A binder for this site on a penicillin-binding protein from Photorhabdus faces a mixed chemical problem: hydrophobic side chains, acidic groups and polar backbone atoms share one surface, and any polar group that loses its water needs a new partner. The binder here is a nanobody. All structures are computed, so every effect on binding is a prediction rather than a measurement.

The target, possibly a single domain of the protein: MPPLRVTFIPYNSLEDVDDVINNYINENPDVWDEPENNFGIITIIYNGDLTEHELENEVEGILEASVVVEPI

The starting nanobody: QVQLVESGGGLVQAGGTLKLSCAASGSISSILLMAWYRQAPGKQRELVASIFSDDGAGYADSVKGRFTISKDNAENTLYLRMNSLKPEDTAVYYCKAYLRRGRRAPQYWGQGTQVTVSS

This is the structural model for those sequences.
């Protein structure tokens, strides 16, 4: 399966989302790459078997952020 | 639907200054974050600077201290002031917006503006 990019955009610049994201990806470390945090834009590569739509539903709402899921 | 139009690119000598603009139009009230990306020939597009609607801003290490991102909410325009330009800053610069649509963040790109820094 080609990888998917998940991008989280926190609702404001003061959201501390790092711990939530790290806890989430560590529940399934085989399918998630290490996250990148680029000045509030958080990107994580998904290597598992979920489709775009399925992954959107899985990750929406895990933190105070809006999400984009897209193929690479 | 959002449209982004960049301007202000051009040719400048090393050490010089440019100011890029990105005019936003359309359904812009829901913009969550705006950003400048750049892509040099043969390289991947990279994030340069970002600014949240609450004015929180961040910068790539390669431009920190030289570039300033800002916005004018009255004119719905994003800016990038680039000082102390180097030849390695040569790239097409793209404006990007992420909107907040519930828990989704639809994204929009501008067409790009060329910046060329000669030695």
């Amino acid at each position: 399966m080609p990888p998917l990019r998940v991008t989280f955009i926190p609702y404001n610049s003061l959201e501390d989302v790092d711990d939530v994201i790290n806890n989430y990806i560590n529940e399934n470390p085989d399918v998630w790459d290490e996250p990148e945090n680029n000045f509030g834009i958080i990107t994580i590569i998904y290597n598992g078997d979920l489709t775009e739509h399925e992954l959107e539903n899985e990750v929406e709402g895990i933190l105070e952020a809006s999400v984009v899921v897209e193929p690479i | 639907q959002v449209q982004l139009v960049e301007s202000g690119g051009g040719l400048v000598q090393a050490g010089g200054t440019l100011k890029l603009s990105c005019a936003a139009s359309g359904s812009i009230s829901s913009i969550l974050l705006m950003a400048w990306y750049r892509q040099a020939p043969g390289k991947q597009r990279e994030l340069v600077a970002s600014i949240f609607s609450d004015d929180g801003a961040g910068y790539a290490d390669s431009v920190k201290g030289r570039f300033t991102i800002s916005k004018d909410n009255a004119e719905n325009t994003l800016y990038l002031r680039m000082n102390s330009l180097k030849p390695e800053d040569t790239a097409v610069y793209y404006c990007k917006a992420y909107l907040r649509r519930g828990r989704r963040a639809p994204q929009y790109w501008g067409q790009g503006t060329q910046v060329t820094v000669s030695s």

Numbering runs sequentially along each chain, not by an antibody scheme. Each step edits the best design so far, and only improvements are carried forward.

Step 1. Is it true that Gly56→Lys/Tyr98→Leu would leave binding unaffected?

Result: No, predicted binding drops sharply. In the binder's CDR3 loop, Tyr98 rests against target Thr7, Ile9 and Val68, while Gly56 in CDR2 only grazes target Ser13. The variant cannot be placed reliably. Losing the ring is a plausible cause, but the two edits cannot be separated.

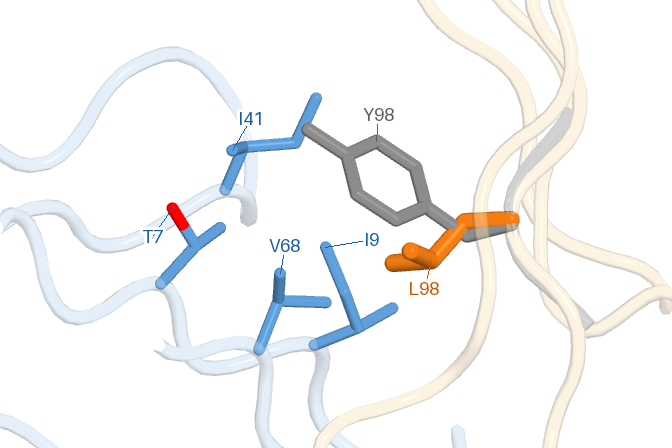
Tyr98→Leu is laid onto the earlier pose, with the old side chain gray, the new one orange, and target Thr7, Ile9, Ile41 and Val68 blue. The close-ups each come from a single predicted structure, whose polar contacts are dashed; some don't hold up in repeat predictions, and the text doesn't count them.

Step 2. Does Tyr59→Leu/Ala105→Asp undermine what the best design so far does well?

Result: Yes, it undermines predicted binding. Binder position 59 in CDR2 skims target Phe39 either way. In CDR3, Asp105 gains a hydrogen bond to target Ser66 but loses alanine's backbone pairing with target Val67, which may be a poor trade.

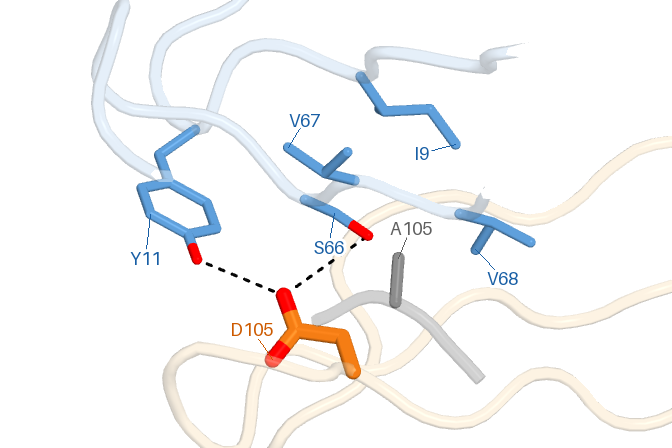
Ala105→Asp is shown with target Ser66, Val67 and Val68.

Step 3. Is the Arg104→Ser variant a stronger binder?

Result: No, it is predicted to be weaker. Arg104 in CDR3 forms salt bridges with target Glu56 and Glu60. Serine keeps only the backbone hydrogen bond to target Ser66. Binder Arg103 picks up a bridge to Glu60, apparently too little to compensate.

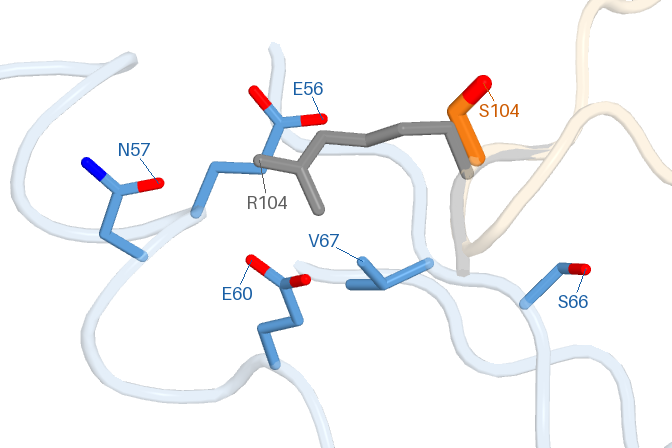
Arg104→Ser is shown with target Glu56, Glu60 and Ser66.

Step 4. How does Arg103→Tyr change affinity for the target?

Result: It is predicted to lower it greatly. Arg103 in CDR3 lies against target Glu60 and Gly61 and pairs its backbone with target Val67. No dependable pose emerges with tyrosine, whose rigid ring may not fit where a flexible chain does.

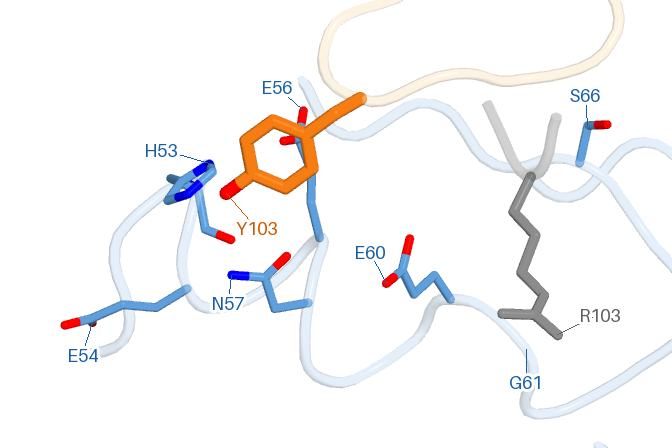
Arg103→Tyr is laid onto the earlier pose near target Asn57, Glu60 and Gly61.

Step 5. By your best estimate, does Tyr98→Val strengthen, weaken or preserve binding?

Result: It weakens it severely, by the computed estimate. This edit alone leaves the binder's placement uncertain. Valine is hydrophobic, but probably too short to cover target Thr7, Ile9 and Val68 as the broad ring does.

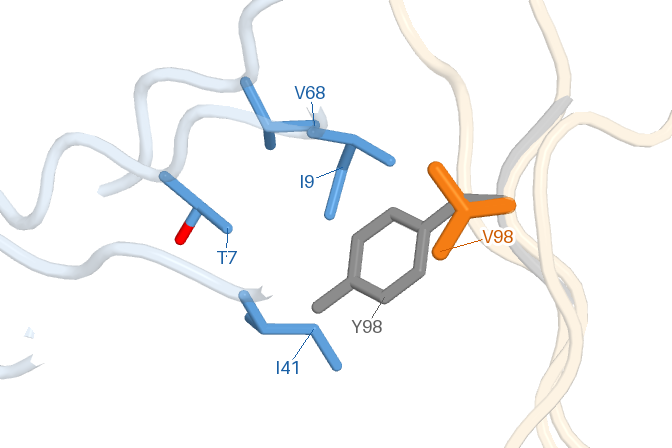
Tyr98→Val is laid onto the earlier pose near target Thr7, Ile9 and Val68.

Step 6. How would binding shift if the binder took on Tyr59→Ile?

Result: It is expected to stay about the same, and the edit is not kept. Both side chains merely brush target Phe39, so the binder's ring seems to offer nothing over isoleucine.

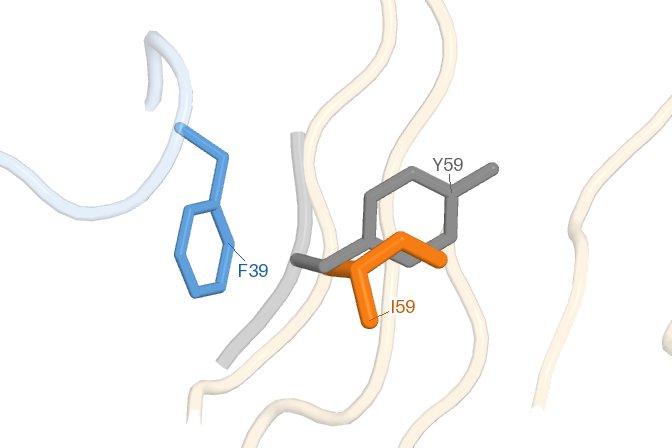
Tyr59→Ile is shown with target Phe39.

Step 7. Is it true that Tyr59→Ser/Arg100→Lys would leave binding unaffected?

Result: No, predicted binding rises, and both edits are carried forward. Binder Ser59 still hardly reaches target Phe39, and Lys100 in CDR3 leans on target Tyr11 as arginine does, with the same positive charge. These contacts do not explain the gain, and this step cannot assign it to either edit.

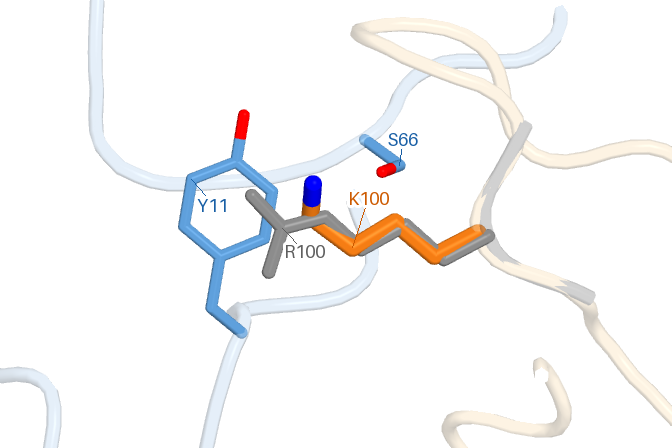
Arg100→Lys is shown with target Tyr11 and Ser66.

Step 8. Does Gly102→Ser/Ala105→Asn undermine what the best design so far does well?

Result: Yes, modelled binding suffers. Binder position 102 loses its backbone hydrogen bond to target Ser66. Binder Asn105 touches target Val68 but gives up alanine's packing on Ser66 and Val67 and its backbone bond to Val67. Either larger side chain may push CDR3 out of line with this target strand.

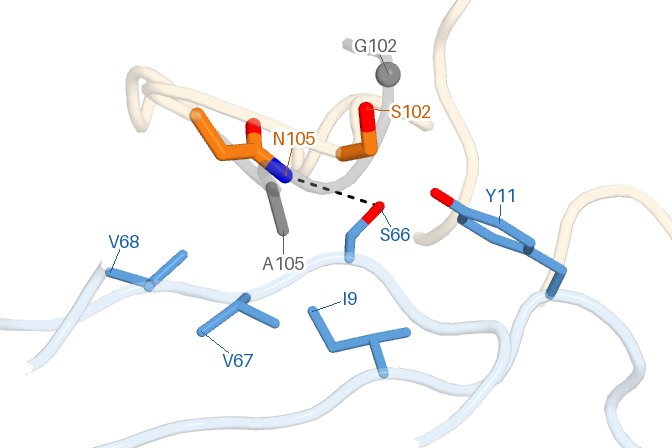
Gly102→Ser/Ala105→Asn is shown with target Ser66, Val67 and Val68.

Step 9. Is the Arg103→Leu variant a stronger binder?

Result: Yes, it is predicted to be stronger, and Leu103 is kept. Leucine retains the packing against target Glu60 and Gly61 and the backbone bond to Val67, so a positive charge appears unnecessary here. It may fill the space with less flexibility to lose than arginine and less bulk than tyrosine.

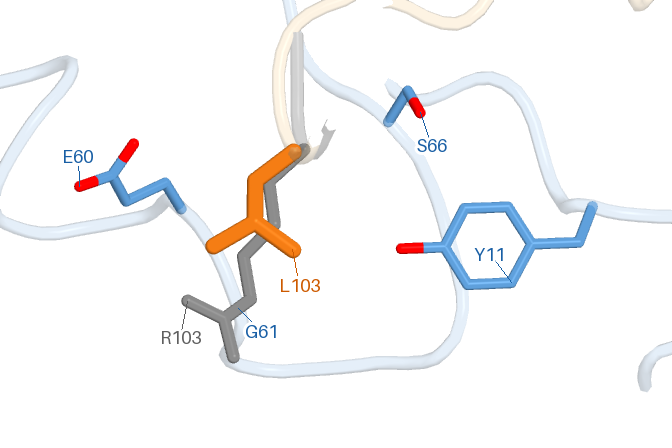
Arg103→Leu is shown with target Glu60 and Gly61.

Step 10. How does Phe52→Lys/Arg104→Val change affinity for the target?

Result: Computed affinity falls steeply. Phe52 in CDR2 nestles among target Pro10, Asn12, Ser13 and Gly40, while binder Arg104 bridges to target Glu56 and Glu60 and hydrogen-bonds to Asn57. The variant has no trustworthy pose. Replacing a packed ring with a charge and removing the salt bridges could both contribute.

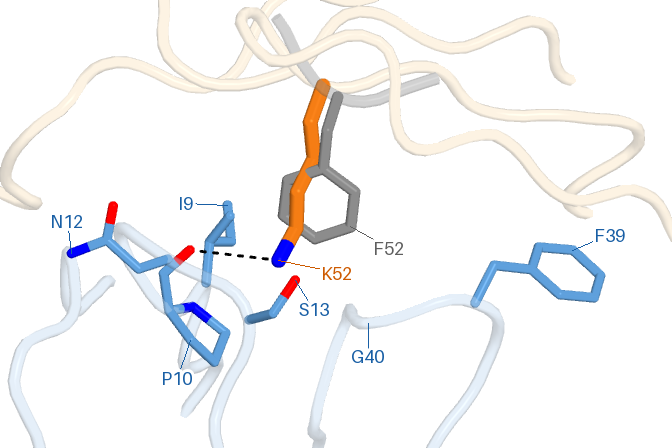
Phe52→Lys is shown with target Pro10, Asn12, Ser13 and Gly40.

Step 11. By your best estimate, does Asp54→Gly strengthen, weaken or preserve binding?

Result: It weakens it, by this prediction. Asp54 in CDR2 sits against target Asn12 and Ser13, hydrogen-bonding to both the side chain and backbone of Ser13. Glycine makes no lasting contact, and binder Phe52 slips from target Pro10, Asn12 and Ser13 toward Ile9. The carboxylate may therefore also hold that ring in place.

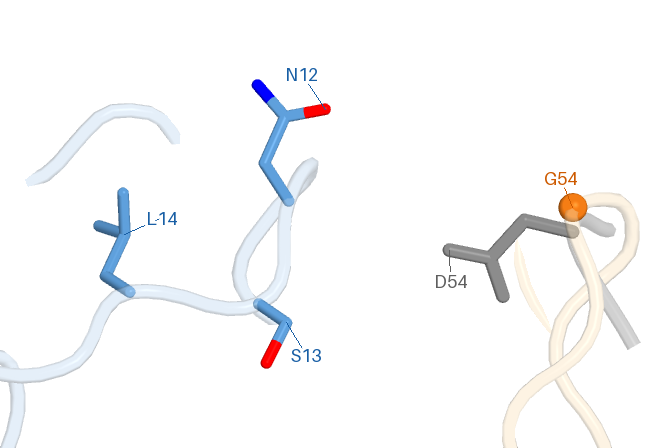
Asp54→Gly is shown with target Asn12, Ser13 and Leu14.

Step 12. How would binding shift if the binder took on Gly56→Asp/Tyr98→Val?

Result: It is expected to weaken greatly. Binder Tyr98 here covers target Thr7 and Ile9, and binder Gly56 scarcely meets target Ser13. The variant finds no convincing placement. Valine alone does similar damage in step 5, so little can be learned about Asp56.

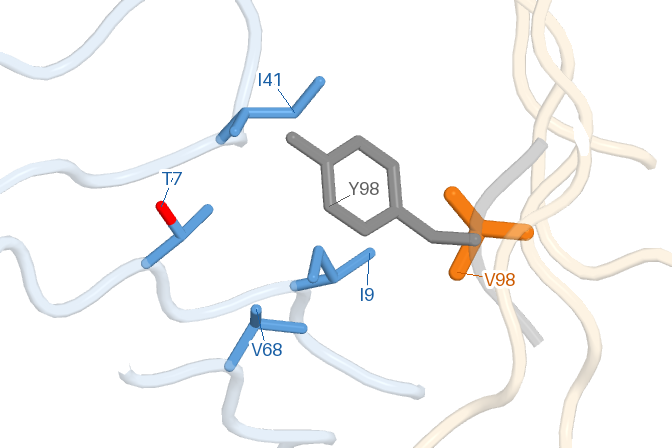
Tyr98→Val is shown with target Thr7, Ile9 and Val68.

Step 13. Is it true that Ser59→Tyr would leave binding unaffected?

Result: No, predicted binding drops sharply. Contact with target Phe39 stays marginal, but binder Ser50 loses its hydrogen bond to that residue's backbone. Binder Phe52 and Asp54 also lose packing on target Asn12 and Ser13, respectively. This reversal isolates Ser59 as valuable in the current design, perhaps because a small polar residue lets CDR2 settle better than tyrosine or isoleucine does.

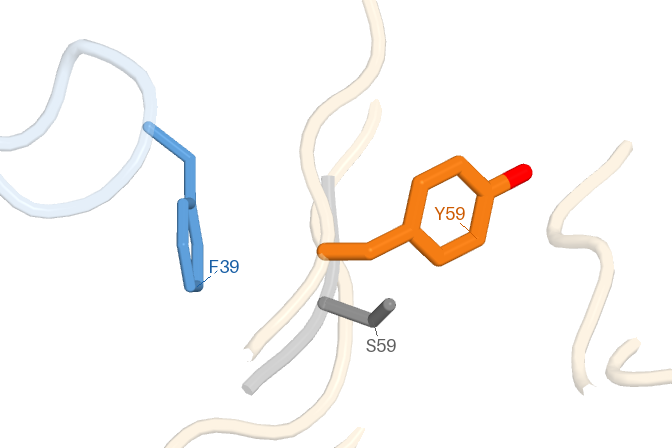
Ser59→Tyr is shown with target Phe39.

Step 14. Does Asp54→Ser/Gly56→Trp undermine what the best design so far does well?

Result: Yes, it undermines modelled binding. Binder Trp56 gains packing against target Phe39 and Gly40, but Ser54 loses aspartate's hydrogen bonds to target Ser13. Binder Phe52 shifts much as in step 11, suggesting that the added aromatic surface cannot replace the polar anchor.

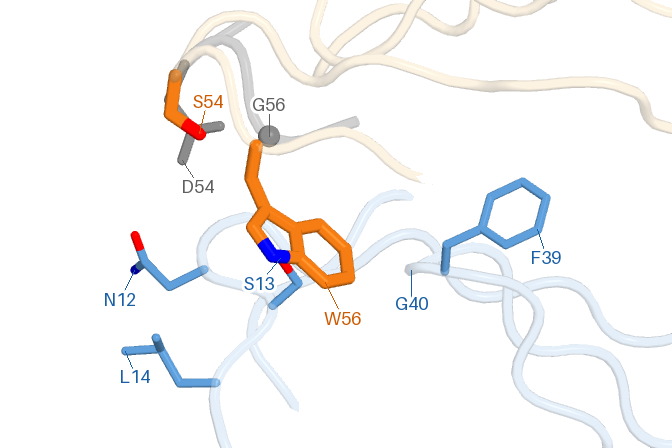
Asp54→Ser/Gly56→Trp is shown with target Asn12, Ser13, Phe39 and Gly40.

Step 15. Is the Lys100→Trp variant a stronger binder?

Result: No, it is predicted to be far weaker. Binder Lys100 lies against target Tyr11, whereas the tryptophan variant cannot be positioned with confidence. Lysine and arginine both serve here, so the indole may be too bulky, or the positive charge may matter.

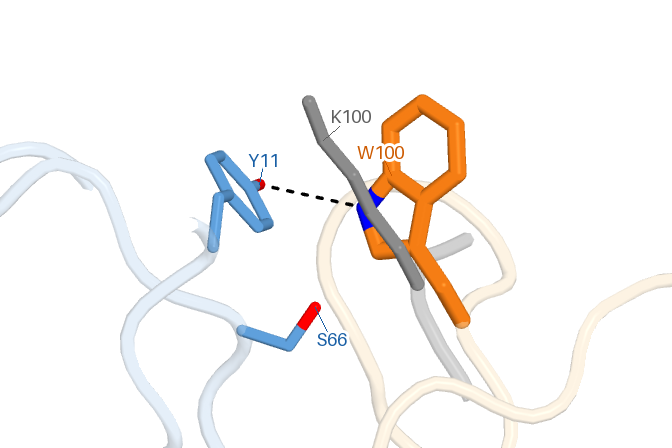
Lys100→Trp is shown with target Tyr11 and Ser66.

Step 16. How does Pro106→Ala change affinity for the target?

Result: It raises predicted affinity, and Ala106 is kept. Neither residue at this CDR3 position holds a stable contact with the target. Binder Tyr98 regains target Val68, and the backbone bond to target Ser66 passes from binder Gly102 to Arg104. Meanwhile, binder Ser50 loses its bond to target Phe39, and binder Ala105 its packing on target Val67. The benefit seems indirect, perhaps from freeing a backbone that proline constrains.

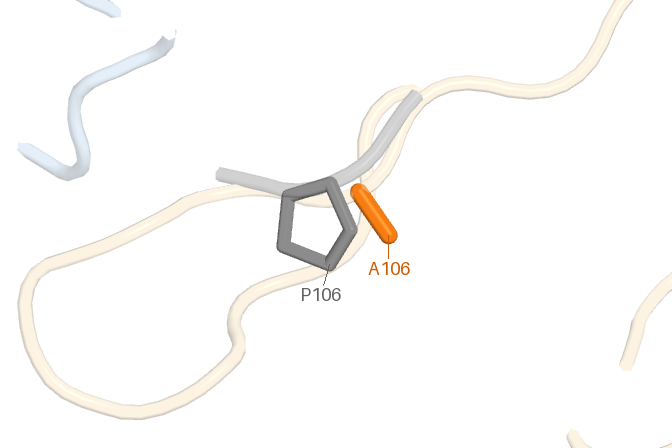
Pro106→Ala is shown with no target residue near enough to draw.

Step 17. By your best estimate, does Asp55→Gly strengthen, weaken or preserve binding?

Result: It preserves it, by the computed estimate, and the edit is not kept. Position 55 in CDR2 has no consistent target partner either way. The hydrogen bond from binder Ser50 to target Phe39 returns without evident benefit.

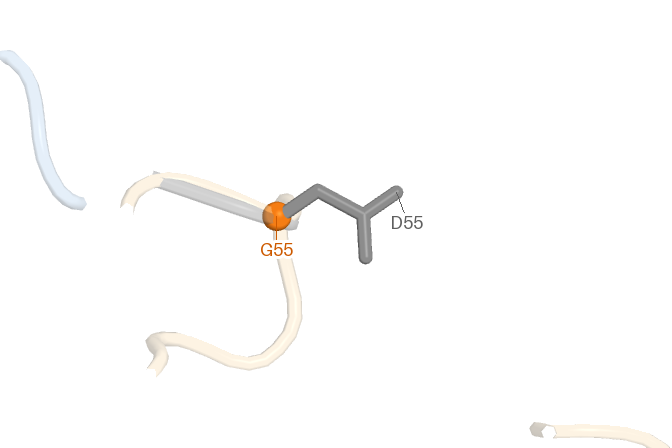
Asp55→Gly is shown with no target residue in drawing range.

Step 18. How would binding shift if the binder now took on Arg104→Ser?

Result: It is expected to weaken. Serine keeps the backbone bond to target Ser66 and adds a hydrogen bond to the backbone of Val67, but loses the links to Glu56, Glu60 and Asn57. Binder Tyr98 also leaves target Val68. As in step 3, the acidic patch seems to prefer a long, positive side chain.

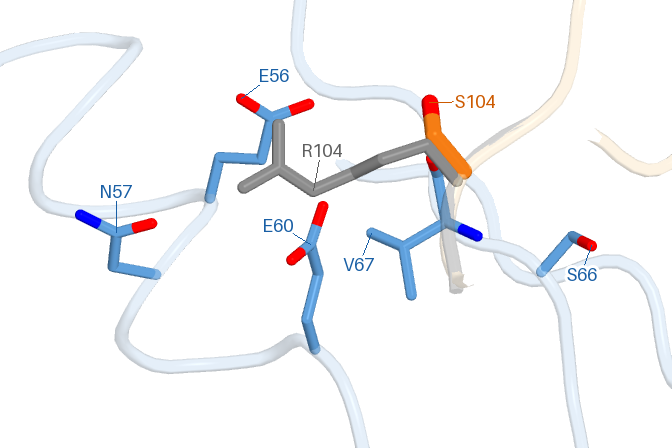
Arg104→Ser is shown with target Glu56, Asn57, Glu60, Ser66 and Val67.

The best design overall comes from step 16 and carries Tyr59→Ser/Arg100→Lys/Arg103→Leu/Pro106→Ala. It is predicted to bind far better than the start, with a confidently modelled interface.

Its sequence: QVQLVESGGGLVQAGGTLKLSCAASGSISSILLMAWYRQAPGKQRELVASIFSDDGAGSADSVKGRFTISKDNAENTLYLRMNSLKPEDTAVYYCKAYLKRGLRAAQYWGQGTQVTVSS

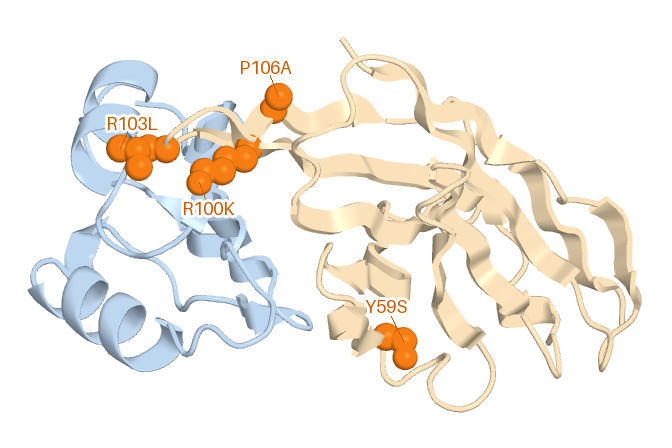
The final complex has the target in pale blue and the binder in pale orange, with side chains that differ from the start as orange spheres.

Against this target, the predictions favor a broad ring at binder position 98, over target Ile9 and Val68, and two polar anchors: binder Asp54 on target Ser13, and binder Arg104 on target Glu56 and Glu60. They also favor a flexible, positive side chain at binder position 100 beside target Tyr11, and leucine at 103 against target Glu60 and Gly61. Binder Phe52 and the small Gly102 and Ala105 look worth keeping, though each is changed only in a pair. Binder Leu32, Leu33 and Leu47 add hydrophobic packing and Gln107 hydrogen-bonds to target Glu70, all untested. Away from the main contacts, the predictions prefer serine at binder position 59 and alanine at 106. They argue against large rings at 59, 100 and 103, shortened side chains at 54, 98 and 104, and edits that break CDR3's backbone pairing with target Val67.